# Binding an iron-sulfur cluster assembly accessory protein

The target was an iron-sulfur cluster assembly accessory protein from Lentisphaerota, possibly a single domain of it.

Target sequence: MTITESARERLQVLLGRAASSSTGFRYRGHVGTCRGSTPLLYPAEKAGEGEKDVVCNGIQFFVPERFRELFDVVTLDFDDAPLFRRGLYLTWPHGTAACGCQCHD

Starting minibinder sequence: GPYDLDVDATVDRAVRRVRAAKSQDEIADAAFDILLPFIMRVMEQTGKPFNPGDGDRIIELAILAHNGTEEEFKRRAREFAEDVKQ

All structures and binding outcomes here were predicted from models of the complex, not measured.

## Helices 2 and 3 against the target's strands

Step 1 was Asp25Phe in the binder's helix 2, where the aspartate formed a salt bridge with target Arg26. Predicted affinity fell steeply, and the binder could no longer be placed reliably. A hydrophobic ring probably suited this charged patch poorly.

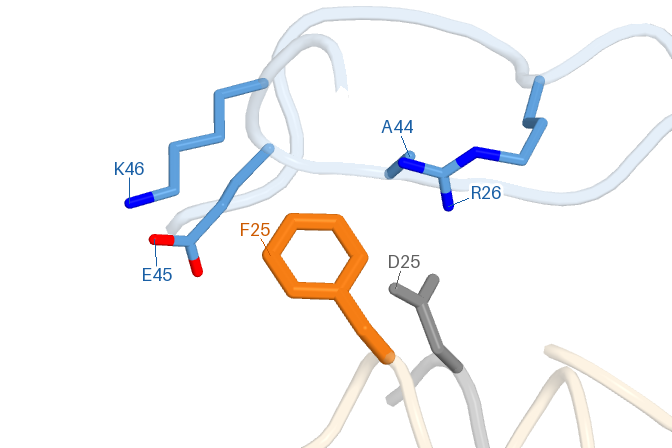
Asp25Phe near target Arg26, Glu45 and Lys46, with the old side chain gray, the new one orange and target residues blue. Throughout, dashed lines are the polar contacts of just the one model drawn; the discussion ignores those that don't recur across predictions.

Step 2, Ala62Ser, added a hydroxyl to a helix 3 side chain that rested against target Tyr42. Predicted affinity rose sharply, making this the running best. The serine only grazed Tyr42, while binder Pro52 gained contact with target Tyr89. These small changes did not readily explain so large a gain.

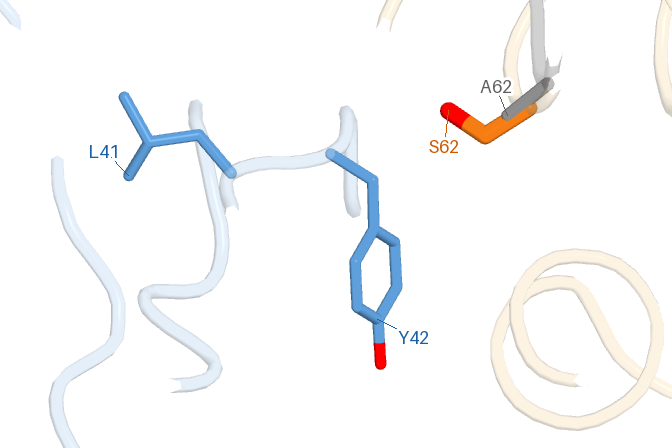
Ala62Ser beside target Leu41 and Tyr42.

In step 3, Asp56Asn neutralized a helix 3 residue that paired with target Arg10 and lay against Gly87. A large fall in predicted affinity followed. Asparagine hydrogen-bonded to the target backbone at Arg86 and Leu88, but the salt bridge was gone. Since the two side chains are similar in size, charge was probably what mattered.

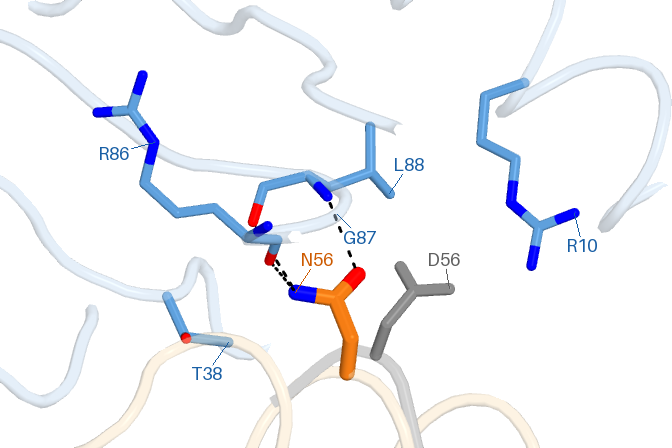
Asp56Asn with target Arg10, Arg86, Gly87 and Leu88.

Step 4 introduced Ile59Tyr, also in helix 3, where isoleucine touched target Leu41. Predicted affinity dropped heavily, and no dependable binding arrangement emerged. The larger, hydroxyl-bearing ring probably could not fit this hydrophobic site.

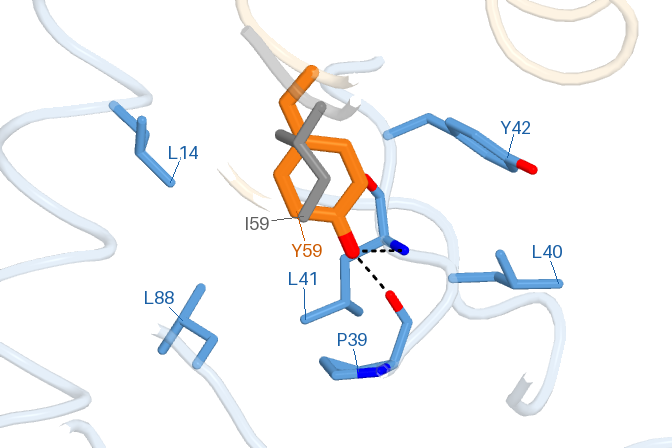
Ile59Tyr among target Leu14, Leu41, Tyr42 and Leu88.

Phe32Val, step 5, shrank a helix 2 side chain that spanned target Arg28, Leu40 and Tyr42. Predicted affinity fell a long way. Valine reached only Tyr42, and binder Asp25 lost its hydrogen bond to that tyrosine. The short branch apparently could not cover the surface that the ring had buried.

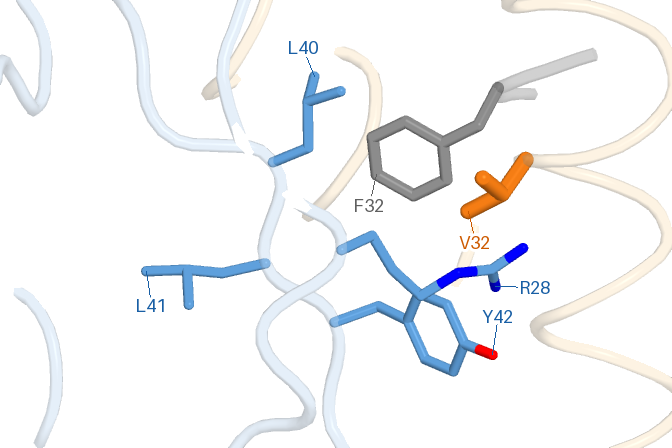
Phe32Val facing target Arg28, Leu40 and Tyr42.

## The start of helix 3

Step 6 was Pro52Lys, at a proline that sat against target Gly87 and Tyr89. The fall in predicted affinity was large, although lysine kept those contacts and added a salt bridge to target Asp79. Binder Asp25 again left target Tyr42. Proline's rigidity, well suited to the start of a helix, may have been worth more than an ion pair.

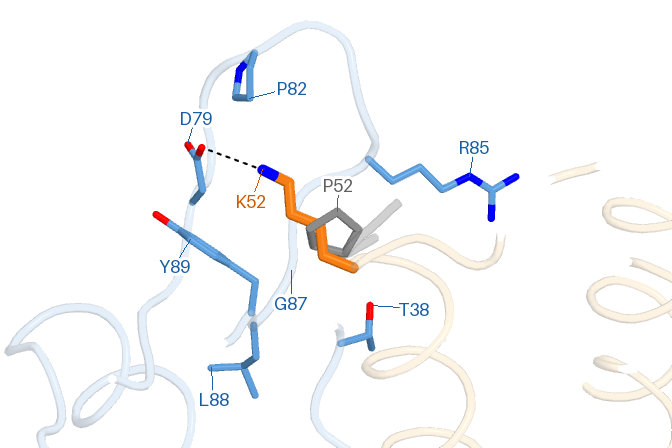
Pro52Lys with target Asp79, Gly87 and Tyr89.

In step 7, Gly53Pro replaced a binder glycine that only brushed the target from Arg85 to Gly87. Predicted affinity fell. The binder shifted, bringing the proline against target Thr38 with a backbone hydrogen bond, and binder Asp29 lost a salt bridge to target Arg28. The original arrangement may have left little room for a side chain here.

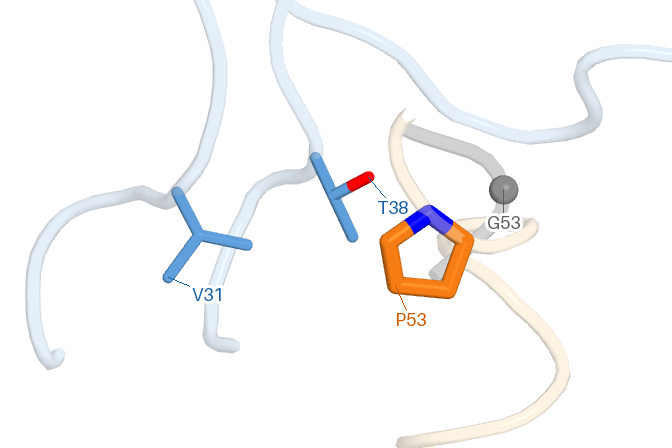
Gly53Pro near target Val31 and Thr38, with the old binder laid onto the new pose.

## Polar positions along the helices

Step 8 combined Asp25Pro/Glu44Ile in helix 2. Asp25 had paired with target Arg26 and hydrogen-bonded to Tyr42, whereas Glu44 had no lasting target contact. Predicted affinity fell sharply, and the complex became too uncertain to interpret. Proline removed the polar group and may have disturbed the helix, but the two mutations' effects could not be separated.

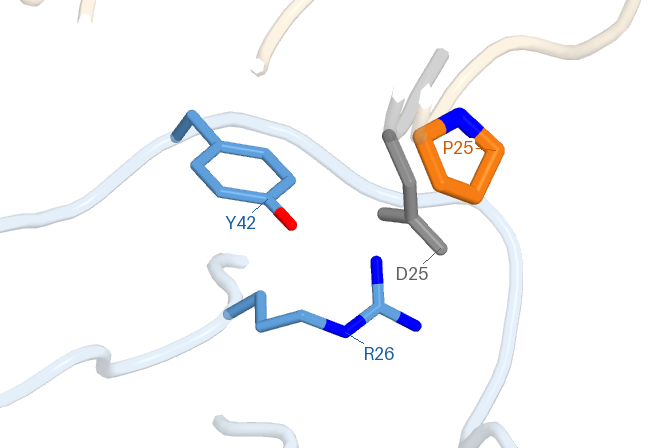
Asp25Pro, one of the two mutations, beside target Arg26 and Tyr42.

Step 9 made Asp54His/His66Gln in helix 3, where Asp54 had no persistent partner and His66 touched target Ala19. Predicted affinity rose, and the pair joined the running best. His54 stayed clear of the target and Gln66 remained against Ala19. Binder Asp25 traded target Tyr42 for Ala44 and the Glu45 backbone, while binder Gln24 moved from target Ser22 to Ala19. This resettling may have helped, though neither mutation could be credited alone.

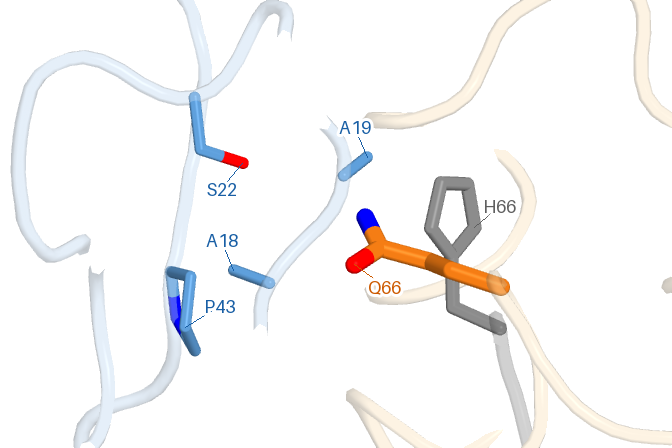
His66Gln, one of the two mutations, near target Ala18, Ala19 and Ser22.

## The hydrophobic contacts

Ile63Val, step 10, trimmed a helix 3 side chain nestled among target Leu14, Arg17, Ala18 and Pro43. Predicted affinity went down. Valine kept the other neighbors but no longer reached Leu14, suggesting that isoleucine's extra carbon helped fill the site.

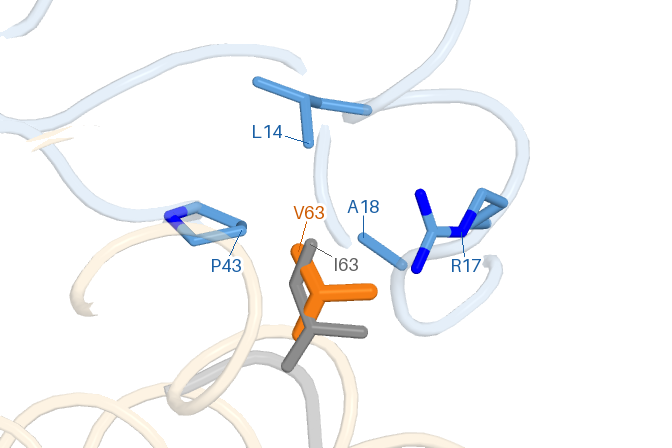
Ile63Val among target Leu14, Arg17, Ala18 and Pro43.

Step 11 brought Pro52Trp/Gly53Ile to the start of helix 3. The proline had touched target Gly87 and Tyr89, and the glycine had skimmed Arg85 and Arg86. Predicted affinity declined. Tryptophan lay along target residues 85 to 87 and made a backbone hydrogen bond to Thr38, but missed Tyr89; isoleucine met Arg85. Added bulk at either position may have spoiled the close fit.

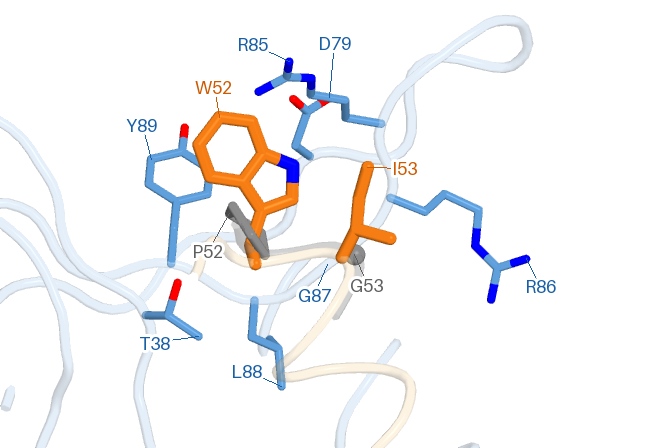
Pro52Trp/Gly53Ile with target Thr38, Arg85, Arg86, Gly87 and Tyr89.

Step 12, Phe32Met, put a flexible chain in place of the binder's ring over target Arg28, Leu40 and Tyr42. The result was a fall in predicted affinity. Methionine retained Leu40 and Tyr42 but lost Arg28, so hydrophobicity without a broad, flat face seemed insufficient.

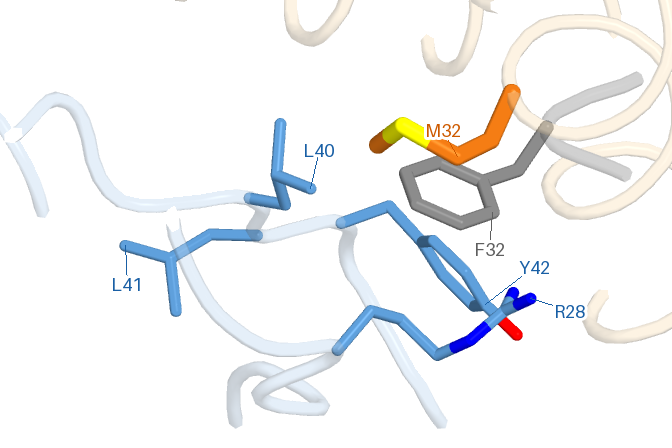
Phe32Met facing target Arg28, Leu40 and Tyr42.

In step 13, Phe32Glu exchanged the same ring, with the same target neighbors, for an acid. Predicted affinity fell, even though glutamate touched all those neighbors, formed a salt bridge with Arg28 and hydrogen-bonded to Tyr42. Binder Asp25 lost its hold on target Ala44 and Glu45. The new polar bonds probably did not repay the cost of stripping water from a carboxylate and giving up aromatic packing.

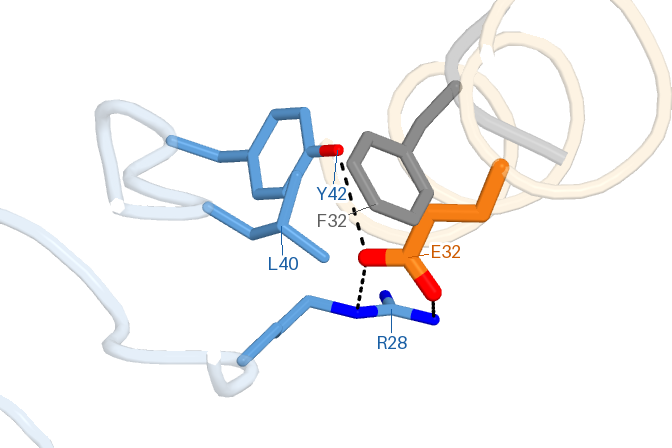
Phe32Glu with target Arg28, Leu40 and Tyr42, the old binder laid onto the new pose.

Step 14 joined Phe32Tyr/Pro52Gly, altering both the binder's ring over target Arg28, Leu40 and Tyr42 and its proline against Gly87 and Tyr89. Predicted affinity dropped. Tyrosine lost Arg28, and glycine traded the proline's packing for backbone hydrogen bonds to target Thr38 and Arg86. The salt bridge from binder Asp56 to target Arg10 also disappeared. Either the added hydroxyl or the looser backbone could have been responsible.

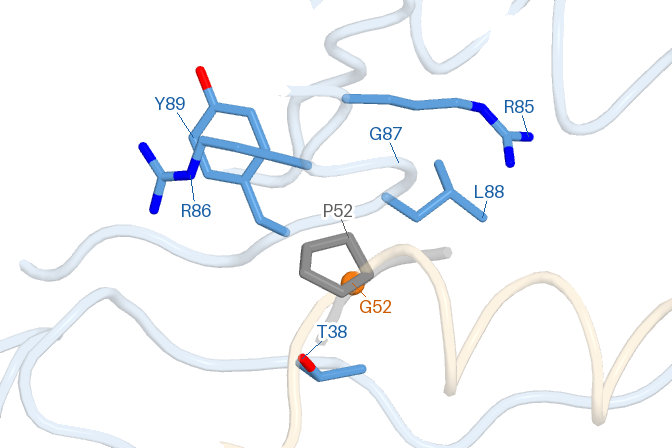
Pro52Gly, one of the two mutations, near target Thr38, Arg86, Gly87 and Tyr89.

## The edges of the interface

Step 15, Asp29Glu, lengthened a helix 2 acid that paired with target Arg26 and hydrogen-bonded to Tyr42. Predicted affinity rose, and this became the running best. Glutamate kept the Tyr42 bond, but neither it nor binder Asp25 now paired with Arg26. Binder Ala28 moved from target Tyr42 to Pro43. The longer reach may have let the helix sit more comfortably, though the contacts gave no clear explanation.

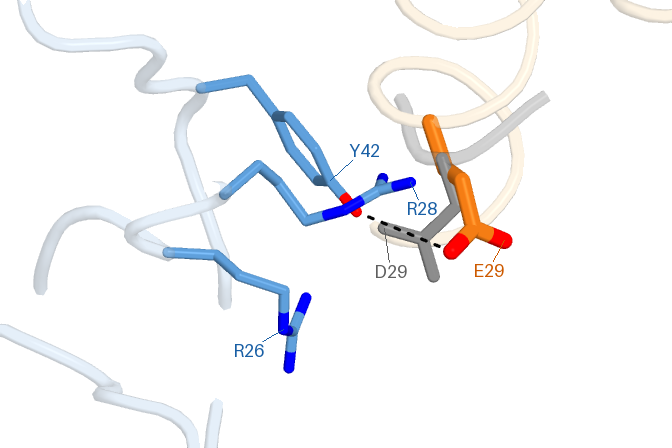
Asp29Glu with target Arg26, Arg28 and Tyr42.

Step 16 was Asn67Arg in helix 3, where asparagine hydrogen-bonded to the target backbone at Arg17 and Ala18. Predicted affinity was essentially unchanged, and the running best kept Asn67. Arginine retained the Ala18 bond and lay against Ala18 and Ala19, perhaps offsetting the lost bond to Arg17.

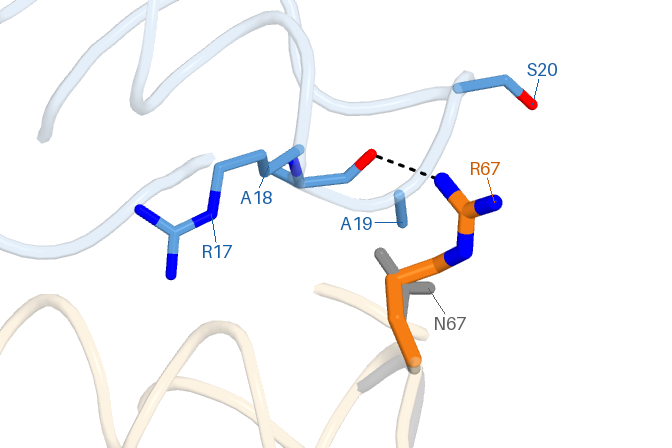
Asn67Arg beside target Arg17, Ala18 and Ala19.

In step 17, Phe50Tyr added a hydroxyl to a binder loop residue that touched target Val31, Thr38 and Leu40. Predicted affinity fell. Tyrosine lost Leu40 and gained no hydrogen bond, suggesting that this largely nonpolar patch had no use for the hydroxyl.

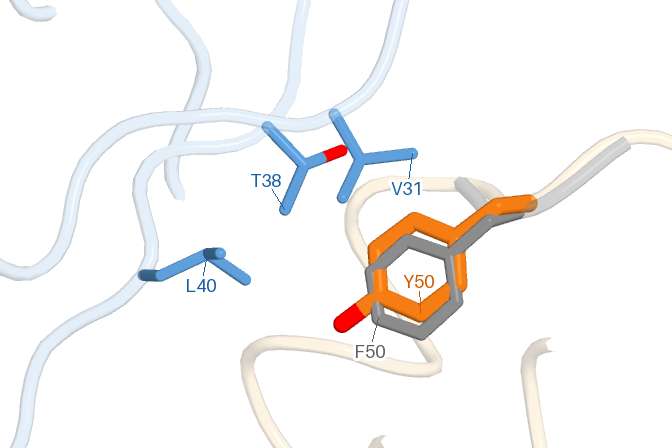
Phe50Tyr against target Val31, Thr38 and Leu40.

## The interface as a whole

The best design overall came from step 15 and carried Asp29Glu/Asp54His/Ala62Ser/His66Gln. Its interface was modeled with confidence, and its predicted affinity was far above that of the starting binder.

Final sequence: GPYDLDVDATVDRAVRRVRAAKSQDEIAEAAFDILLPFIMRVMEQTGKPFNPGHGDRIIELSILAQNGTEEEFKRRAREFAEDVKQ

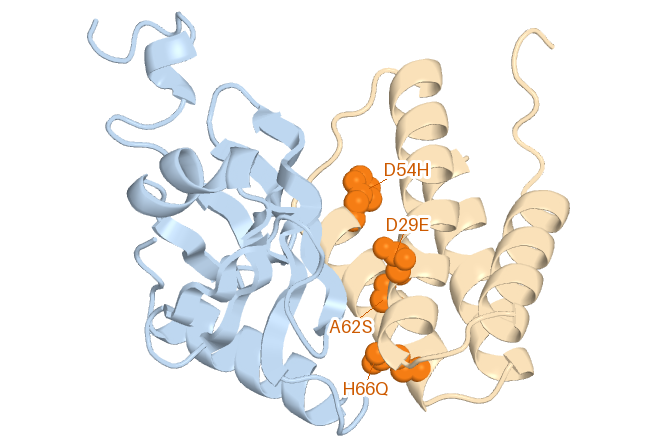
The final complex, with the target pale blue, the binder pale orange and the side chains that differ from the start as orange spheres.

The predictions favored closely fitted hydrophobic side chains on the binder: Phe32 across target Arg28, Leu40 and Tyr42; Phe50 against Val31, Thr38 and Leu40; and Ile59 and Ile63 around Leu14. They also favored the compact binder pair Pro52 and Gly53, with the proline against target Gly87 and Tyr89.

Among the binder's polar positions, they favored a negative charge at 56 facing target Arg10, aspartate at 25 and glutamate at 29 bonding to target Tyr42. Binder Glu60 and Asp33 supplied further salt bridges to target arginines but were never varied. Serine was preferred to alanine at 62, His54 and Gln66 were supported only as a pair, and position 67 accepted asparagine or arginine.

The changes to avoid, on these predictions, were shortening binder residues 32 or 63, putting tyrosine at 50 or 59, neutralizing Asp56, making position 25 nonpolar and replacing Pro52 or Gly53. New salt bridges and hydrogen bonds did not make up for disturbing these positions.